A glutamate on an exposed loop is the most distinctive residue of this site, where it lies beside an aspartate and near a leucine-rich helix. The target is a cupin domain-containing protein from Aurantimonadaceae, possibly a single domain of it, and the binder is a nanobody. All structures and binding changes described here come from computation, and none has been observed experimentally.

Target sequence: MKASLSDVLARLLKPSPDSEPADGAEAFAHGSMSLRGCLPKAGHPQTLDQDAIYLVATGHCELMQADDTTALKAGDAVFVRAGAEHRFETTSEDFSAWLVLWGPAGGEAPALPPSVFAAIDA

Starting nanobody: QVQLVESGGGLVQAGGSLRLSCAASGRLSKGSLVGWFRQAPGKEREIVGAILGIADATYYADSVRGRVTISRDYAQNTVYLQMNSLKPEDTAVYYCAAQVERRLYLSVAPGEFDYWGQGTQVTVSS

Here is the predicted structure of the unmutated complex.
């Protein structure tokens, strides 16, 4: 199964201006995983319900996460934890990305320490 | 402060092809949306197709899908509309339009375009 970014982004070009604002469209999904093409807007804080990876396809940006700022350019990838607030800053006019989401809502649980498994072992 | 000039219109027989050009003078952003519209006599202006400077994503109206291709030459600041398998129903004045700044939402409605060319006549004879 293949998706081209141009085809996915073309779905954002709607004939009616009363459509909801959209900064992305789903290319395909399998199980909990989905792939989206995105045109993120700078300056808009957002969160995602699942763990995610942005893969920068065109242009460049800065991504702000928990006071850290990361410069990204085409070919770079960045992980964003489910529920973590993030914001794109300083995006180039041609900035676009793939977004891969996967896993349960709220994200993967951290590995439990061995002592916490006492109830399971019973 | 973008000027758009269409060219390449003319008379063509049904089944023929034409390539329209839209030359821009002035600044278009890399993420600009450029659209081709047409207006037949007694009809409203309608979208033919559009190209977004990001990933060259393209939209085509259902009435022309499969028969037209939009492409952009960034070095010459020109957008092309290749039309094939032309029908008498394609007879219209064809307009180039541009959205200079990307909006919060993306739409090909005429109101989303800030700059318009003067138009070029395409006439398809049966």
């Amino acid at each position: 199964m293949k998706a081209s970014l141009s085809d996915v982004l073309a779905r954002l070009l709607k004939p009616s201006p009363d459509s909801e604002p959209a900064d992305g469209a789903e290319a395909f999904a399998h199980g909990s995983m989905s792939l989206r093409g995105c045109l993120p807007k700078a300056g808009h804080p957002q969160t995602l319900d699942q763990d995610a990876i942005y893969l920068v396809a065109t242009g460049h940006c800065e991504l702000m996460q928990a006071d850290d700022t990361t410069a990204l350019k085409a070919g770079d990838a960045v992980f964003v934890r489910a529920g973590a607030e993030h914001r794109f800053e300083t995006t180039s006019e041609d900035f676009s990305a793939w977004l891969v989401l996967w896993g349960p809502a709220g994200g993967e649980a951290p590995a439990l320490p061995p002592s916490v498994f006492a109830a399971i072992d019973a | 402060q973008v000027q758009l000039v269409e060219s390449g219109g003319g008379l063509v027989q049904a089944g023929g092809s034409l390539r329209l050009s839209c030359a821009a003078s002035g600044r278009l952003s890399k993420g600009s949306l450029v659209g081709w519209f047409r207006q037949a006599p007694g009809k409203e202006r309608e979208i033919v197709g559009a190209i977004l400077g990001i990933a060259d994503a393209t939209y085509y109206a259902d009435s022309v899908r499969g028969r037209v291709t939009i492409s952009r030459d960034y070095a010459q600041n020109t957008v092309y509309l290749q039309m094939n398998s032309l029908k008498p129903e394609d007879t219209a004045v064809y307009y180039c339009a541009a959205q200079v700044e990307r909006r919060l939402y993306l739409s090909v409605a005429p109101g989303e375009f800030d700059y318009w060319g003067q138009g070029t006549q395409v006439t398809v004879s049966s």

Residues are numbered sequentially along each chain, without an antibody numbering scheme. At the start, the nanobody's CDR1 loop meets that glutamate, target Glu93, and its neighbour Asp94. CDR2 rests mainly on the helix around target Leu9, while CDR3 follows the target from Leu12 to Pro21 and reaches Leu39 to Lys41. Each trial alters the current lead, initially the starting nanobody, and is compared with it.

## Trial 1: Leu104Ile

What does Leu104Ile do in CDR3?

Prediction: The variant ranks about level with the current lead and is not kept. Like leucine, isoleucine lies against target Pro21 and Lys41. It adds contact with His44 and a backbone hydrogen bond to Ala22, which binder Leu106 now also touches, but these additions bring no clear gain.

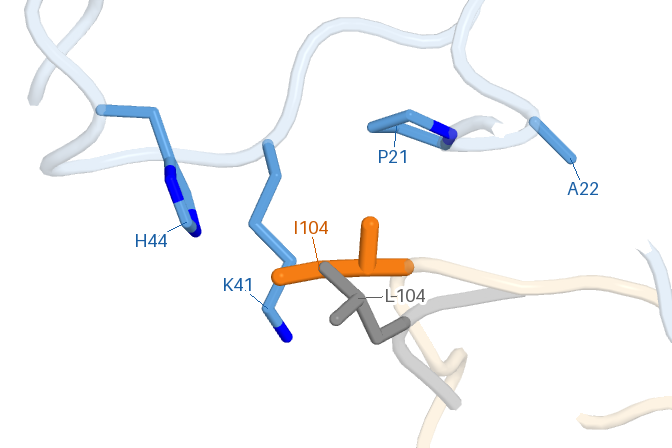
Leu104Ile near target Pro21, Ala22, Lys41 and His44, with the old side chain gray, the new one orange and target residues blue. In every panel, a dashed line is a polar contact in that particular model; the text follows the consensus of the predictions, so the two can differ.

## Trial 2: Arg103Lys

How does the design respond to Arg103Lys, also in CDR3?

Prediction: Predicted affinity is essentially unchanged, so arginine stays. It has no consistent contact with the target, and lysine only grazes target Lys41. Exchanging positive side chains at the fringe of the interface probably alters little.

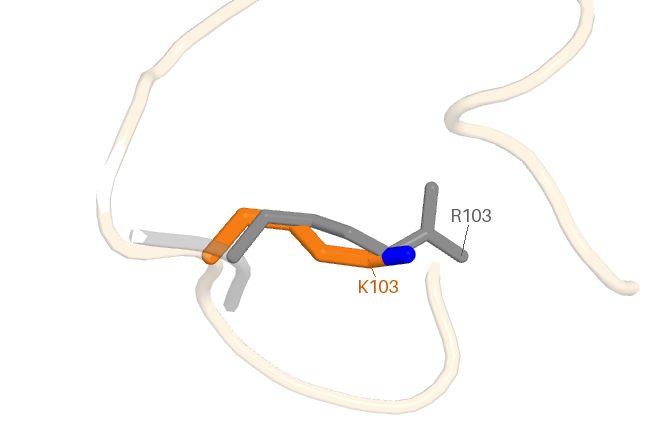
Arg103Lys, with no target residue near enough to be drawn.

## Trial 3: Ser29Pro

What follows from Ser29Pro in CDR1?

Prediction: This design ranks higher and becomes the current lead. Both serine and proline rest against target Glu93, and binder Leu104 loses its contact with target Pro21, so the contacts do not explain the gain. Proline restricts the backbone and may hold CDR1 in a shape that suits the target loop.

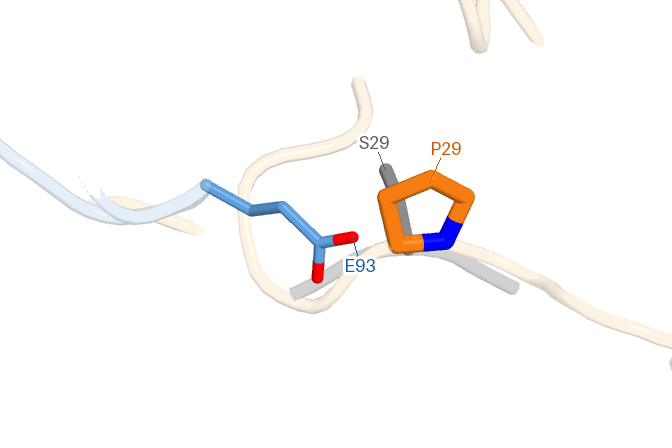
Ser29Pro beside target Glu93.

## Trial 4: Ala109Thr

Does Ala109Thr in CDR3 make a difference?

Prediction: The variant scores about the same and is set aside. Alanine only skims the target from Lys14 to Pro17, whereas the larger threonine settles against Pro15. That peripheral contact seems to be worth little.

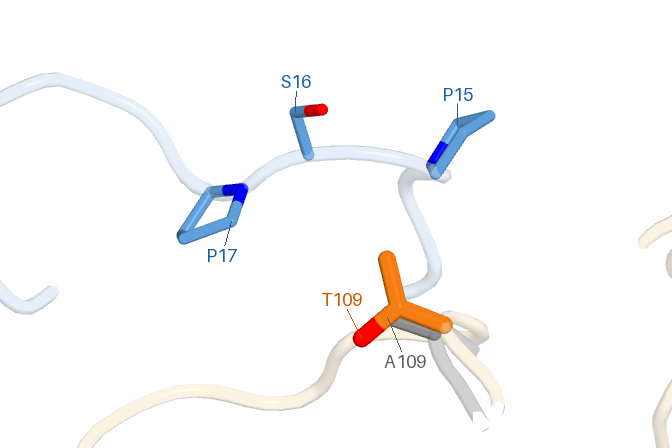
Ala109Thr with target Pro15, Ser16 and Pro17.

## Trial 5: Pro29Asp/Ser107Asp

How does Pro29Asp/Ser107Asp, in CDR1 and CDR3, affect the design?

Prediction: Predicted affinity decreases sharply, and both changes are dropped. Asp29 still touches target Glu93, but brings a negative charge close to it and gives up proline's rigidity. Ser107 hydrogen-bonded to the backbone of target Lys14, while Asp107 merely brushes that stretch. Binder Ile54 also loses contact with target Leu9. Charge repulsion is a plausible cause, though the two changes cannot be judged separately.

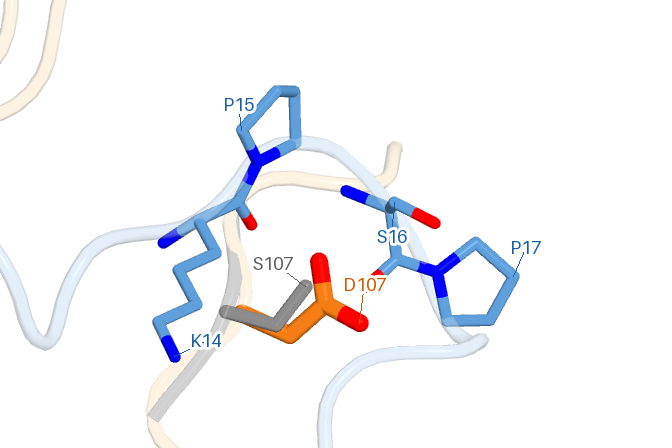
Ser107Asp with target Lys14, Pro15, Ser16 and Pro17.

## Trial 6: Ile54Thr/Tyr105Phe

What happens with Ile54Thr/Tyr105Phe, in CDR2 and CDR3?

Prediction: The result is a poorer predicted binder, and the current lead stands. Ile54 contacts target Leu9, Leu39 and Asp94; the smaller, more polar threonine keeps only Leu39 of these and picks up Ser96. Tyr105 lies along target Asp18 to Pro21 and hydrogen-bonds to the Ser19 backbone, whereas phenylalanine, lacking the hydroxyl, touches only Pro21. Either loss, or both, could account for the decline.

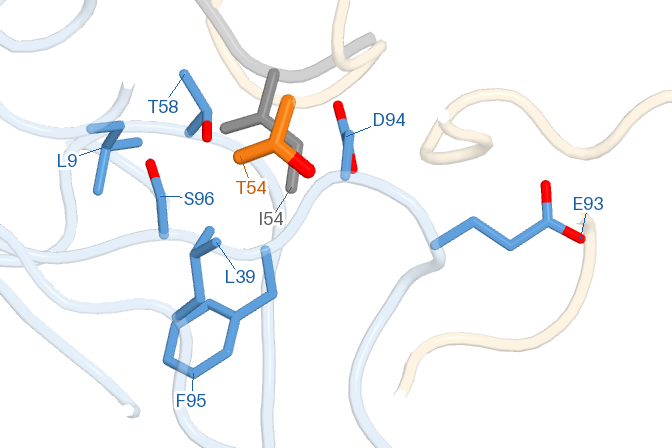
Ile54Thr with nearby target residues, including Leu9, Leu39, Asp94 and Ser96.

## Trial 7: Ala57Phe

What is the effect of Ala57Phe in CDR2?

Prediction: It scores far below the current lead and is discarded. Alanine sits against Ser6, Leu9 and Ala10 of the target helix. The variant cannot be placed on the target with confidence, so its contacts are unknown. A likely explanation is that this spot fits a methyl group but has no room for an aromatic ring.

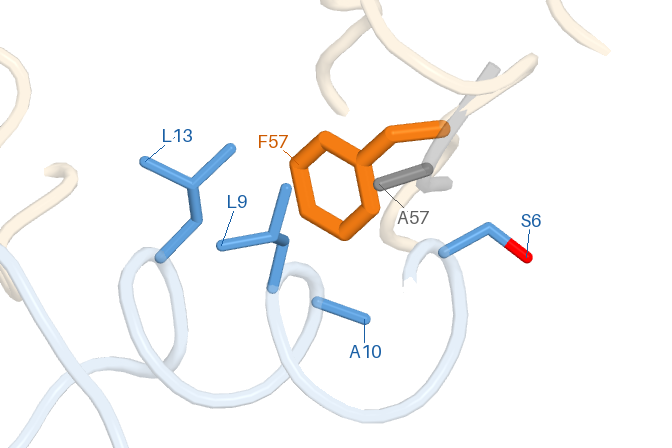
Ala57Phe with target Ser6, Leu9, Ala10 and Leu13.

## Trial 8: Gly53Asn/Val108Leu

Where does Gly53Asn/Val108Leu, in CDR2 and CDR3, leave the design?

Prediction: The pair ranks much lower and is not carried forward. Gly53 lightly touches target Asp94, while asparagine finds no lasting contact. Leu108 keeps valine's backbone hydrogen bond with target Lys14 and its contact with Pro15, and adds packing against Leu13 and Lys14. Elsewhere, binder Ser107 loses its hydrogen bond to Lys14, and Leu104 reaches target His44. These shifts do not readily explain so large a drop. Either bulkier residue might strain its loop.

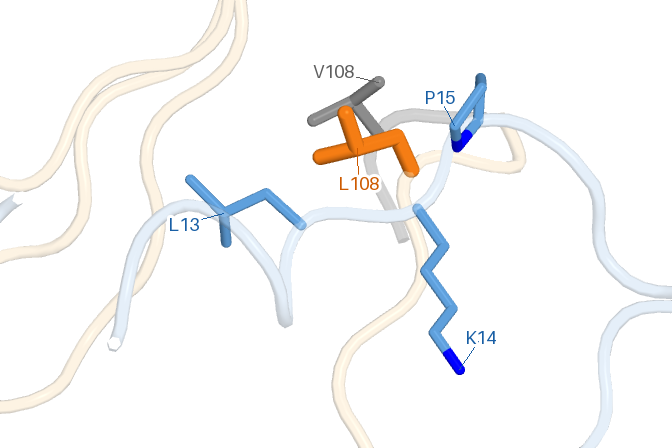
Val108Leu with target Leu13, Lys14 and Pro15.

## Trial 9: Tyr59Trp

What does Tyr59Trp bring to CDR2?

Prediction: The ranking hardly moves, and tyrosine remains. Tryptophan keeps tyrosine's contact with target Leu13, adds a hydrogen bond to that residue's backbone and extends to Pro15. Binder Leu104 also gains contact with target His44. The larger ring appears to fit without offering an advantage.

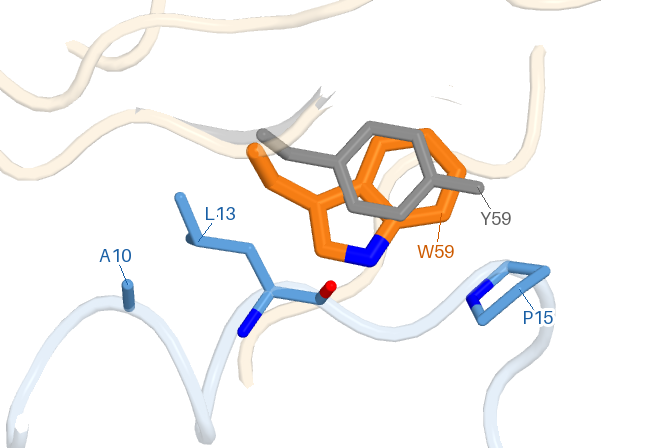
Tyr59Trp with target Ala10, Leu13 and Pro15.

## Trial 10: Tyr59Phe

How does Tyr59Phe fare at the same position?

Prediction: Predicted affinity holds roughly steady, and the current lead is retained. Phenylalanine covers target Leu13 as tyrosine does and also touches Pro15. All three aromatic residues perform alike, suggesting that a ring against Leu13 is enough and the hydroxyl is dispensable.

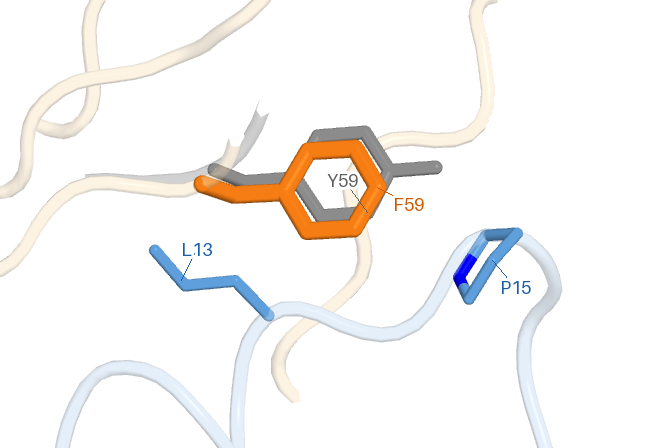
Tyr59Phe with target Leu13 and Pro15.

## Trial 11: Leu106Tyr

What comes of Leu106Tyr in CDR3?

Prediction: The variant is a better predicted binder and takes over as the current lead. Leucine rests on target Leu12 and Leu13. Tyrosine keeps the Leu13 contact, and its backbone hydrogen-bonds with the backbones of Leu12 and Lys14.

The effects spread further. Binder Lys30 gains packing against target Glu93, binder Arg102 bonds to the target Phe95 backbone, and binder Leu104 meets target Pro40. The Ile54 contact with target Leu9 and the Ser107 bond to target Lys14 both disappear, so neither seems essential. The ring may help by seating CDR3 where the main chains can pair.

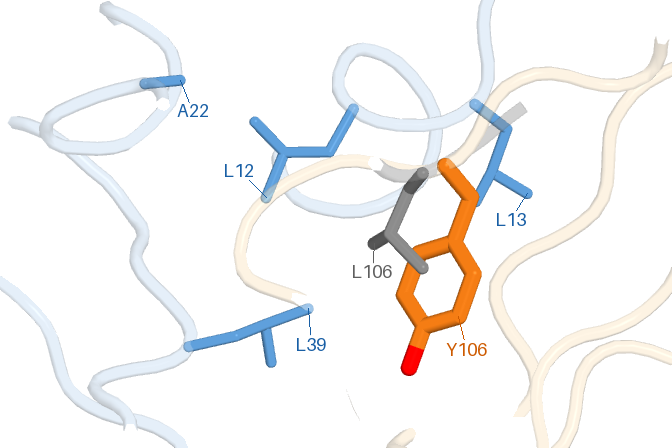
Leu106Tyr with target Leu12, Leu13, Ala22 and Leu39.

## Trial 12: Gly31Lys/Ala55Val

How does the design take Gly31Lys/Ala55Val, in CDR1 and CDR2?

Prediction: There is a large decrease in predicted affinity, and neither change is kept. In the current lead, Gly31 shares a backbone hydrogen bond with target Glu93, and Ala55 fits against target Leu5 and Ser6. No reliable binding arrangement emerges for the variant. Both changes enlarge small residues close to the target, so crowding at either could be responsible.

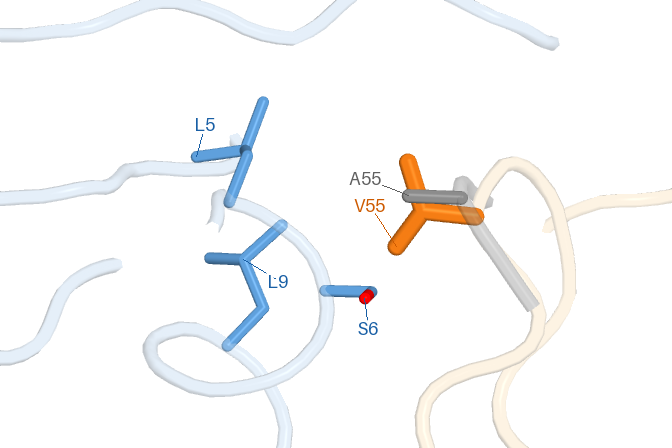
Ala55Val with target Leu5, Ser6 and Leu9.

## Trial 13: Ala109Thr

What does Ala109Thr do now that Tyr106 is present?

Prediction: Again it ranks about the same, and alanine stays. Both side chains make only glancing contact with target Pro15, supporting the view that this position is peripheral.

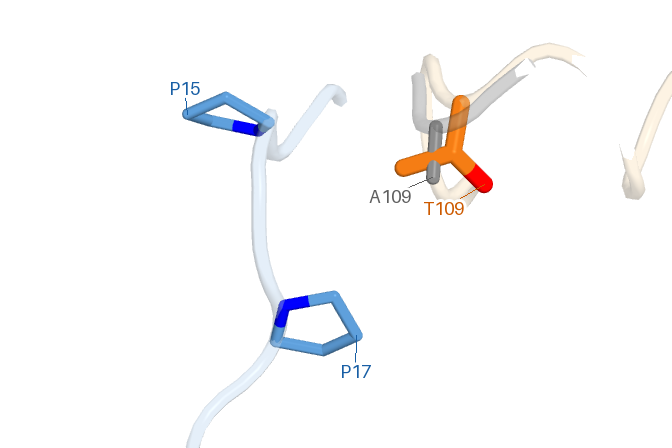
Ala109Thr with target Pro15 and Pro17.

## Trial 14: Lys30Arg/Leu104Arg

What results from Lys30Arg/Leu104Arg, in CDR1 and CDR3?

Prediction: Predicted affinity increases, making this the current lead. Arg30 repeats lysine's contacts, with a backbone hydrogen bond to target Glu93 and packing against Glu93 and Asp94. Leu104 lay against target Pro40 and Lys41; arginine keeps Lys41, gives up Pro40 and forms a salt bridge with Glu20. That charge pairing, unavailable to leucine or isoleucine, is an attractive explanation, but neither change is tested alone.

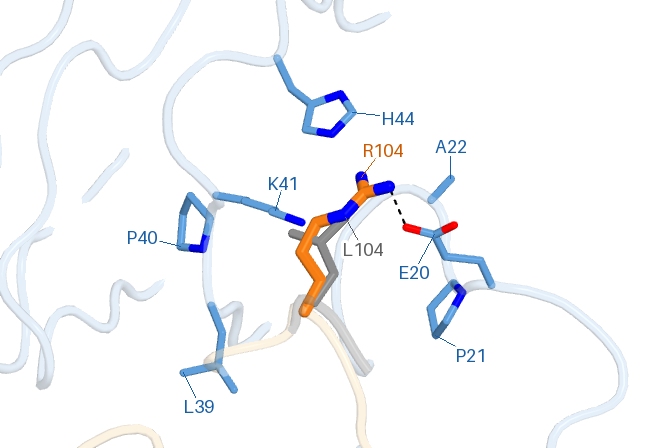
Leu104Arg with nearby target residues, including Glu20, Pro40 and Lys41.

## Trial 15: Gly31Pro

What does Gly31Pro do in CDR1?

Prediction: The design ranks far lower, so glycine is retained. Gly31 pairs its backbone with that of target Glu93, whereas the proline variant has no dependable modelled position on the target. Proline lacks a backbone NH and cannot adopt many of glycine's conformations. Together with the Gly31Lys/Ala55Val result, this suggests that the position may need glycine's small size or flexibility.

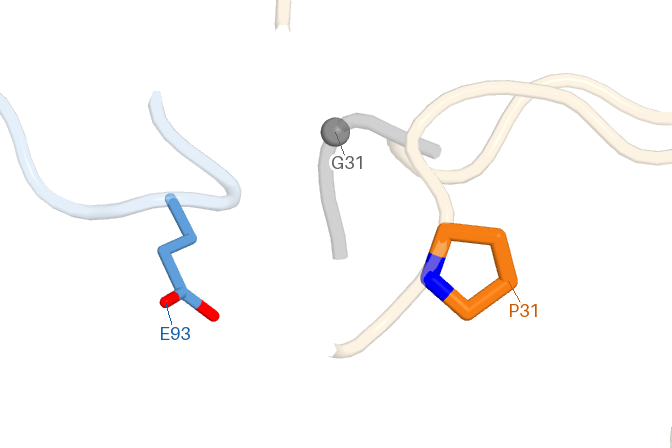
Gly31Pro laid onto the earlier design's pose, beside target Glu93.

## What this target wants

The best design overall comes from trial 14 and carries Ser29Pro/Lys30Arg/Leu104Arg/Leu106Tyr. It ranks far above the starting nanobody, and its interface is predicted with confidence.

Final nanobody: QVQLVESGGGLVQAGGSLRLSCAASGRLPRGSLVGWFRQAPGKEREIVGAILGIADATYYADSVRGRVTISRDYAQNTVYLQMNSLKPEDTAVYYCAAQVERRRYYSVAPGEFDYWGQGTQVTVSS

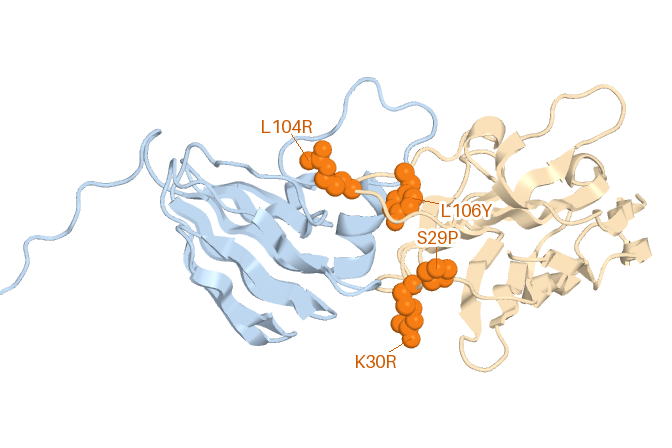
The whole final complex, with the target pale blue, the binder pale orange and the side chains that differ from the start as orange spheres.

Around target Glu93 and Asp94, the predictions favor a positively charged, closely fitted CDR1: Arg27 for its salt bridge to Glu93, proline at 29, a basic residue at 30 and glycine at 31 for backbone pairing. In CDR2, they favor small residues at binder positions 55 and 57 against the helix, hydrophobic Ile54 against target Leu39, and an aromatic ring at 59 over target Leu13.

In CDR3, the preferred arrangement has Tyr106 and Val108 pairing with the target backbone between Leu12 and Lys14, Tyr105 lying along target Pro17 to Pro21, Arg102 bonding to the target backbone at Leu39, Pro40 and Phe95, and Arg104 reaching target Glu20. Binder positions 103 and 109 tolerate the modest changes tried.

The clearest changes to avoid are a bulky ring at 57 and proline at 31. Evidence from paired changes also argues, less firmly, against aspartate at 29 or 107, larger residues at 31, 53, 55 or 108, and trimming Ile54 or Tyr105.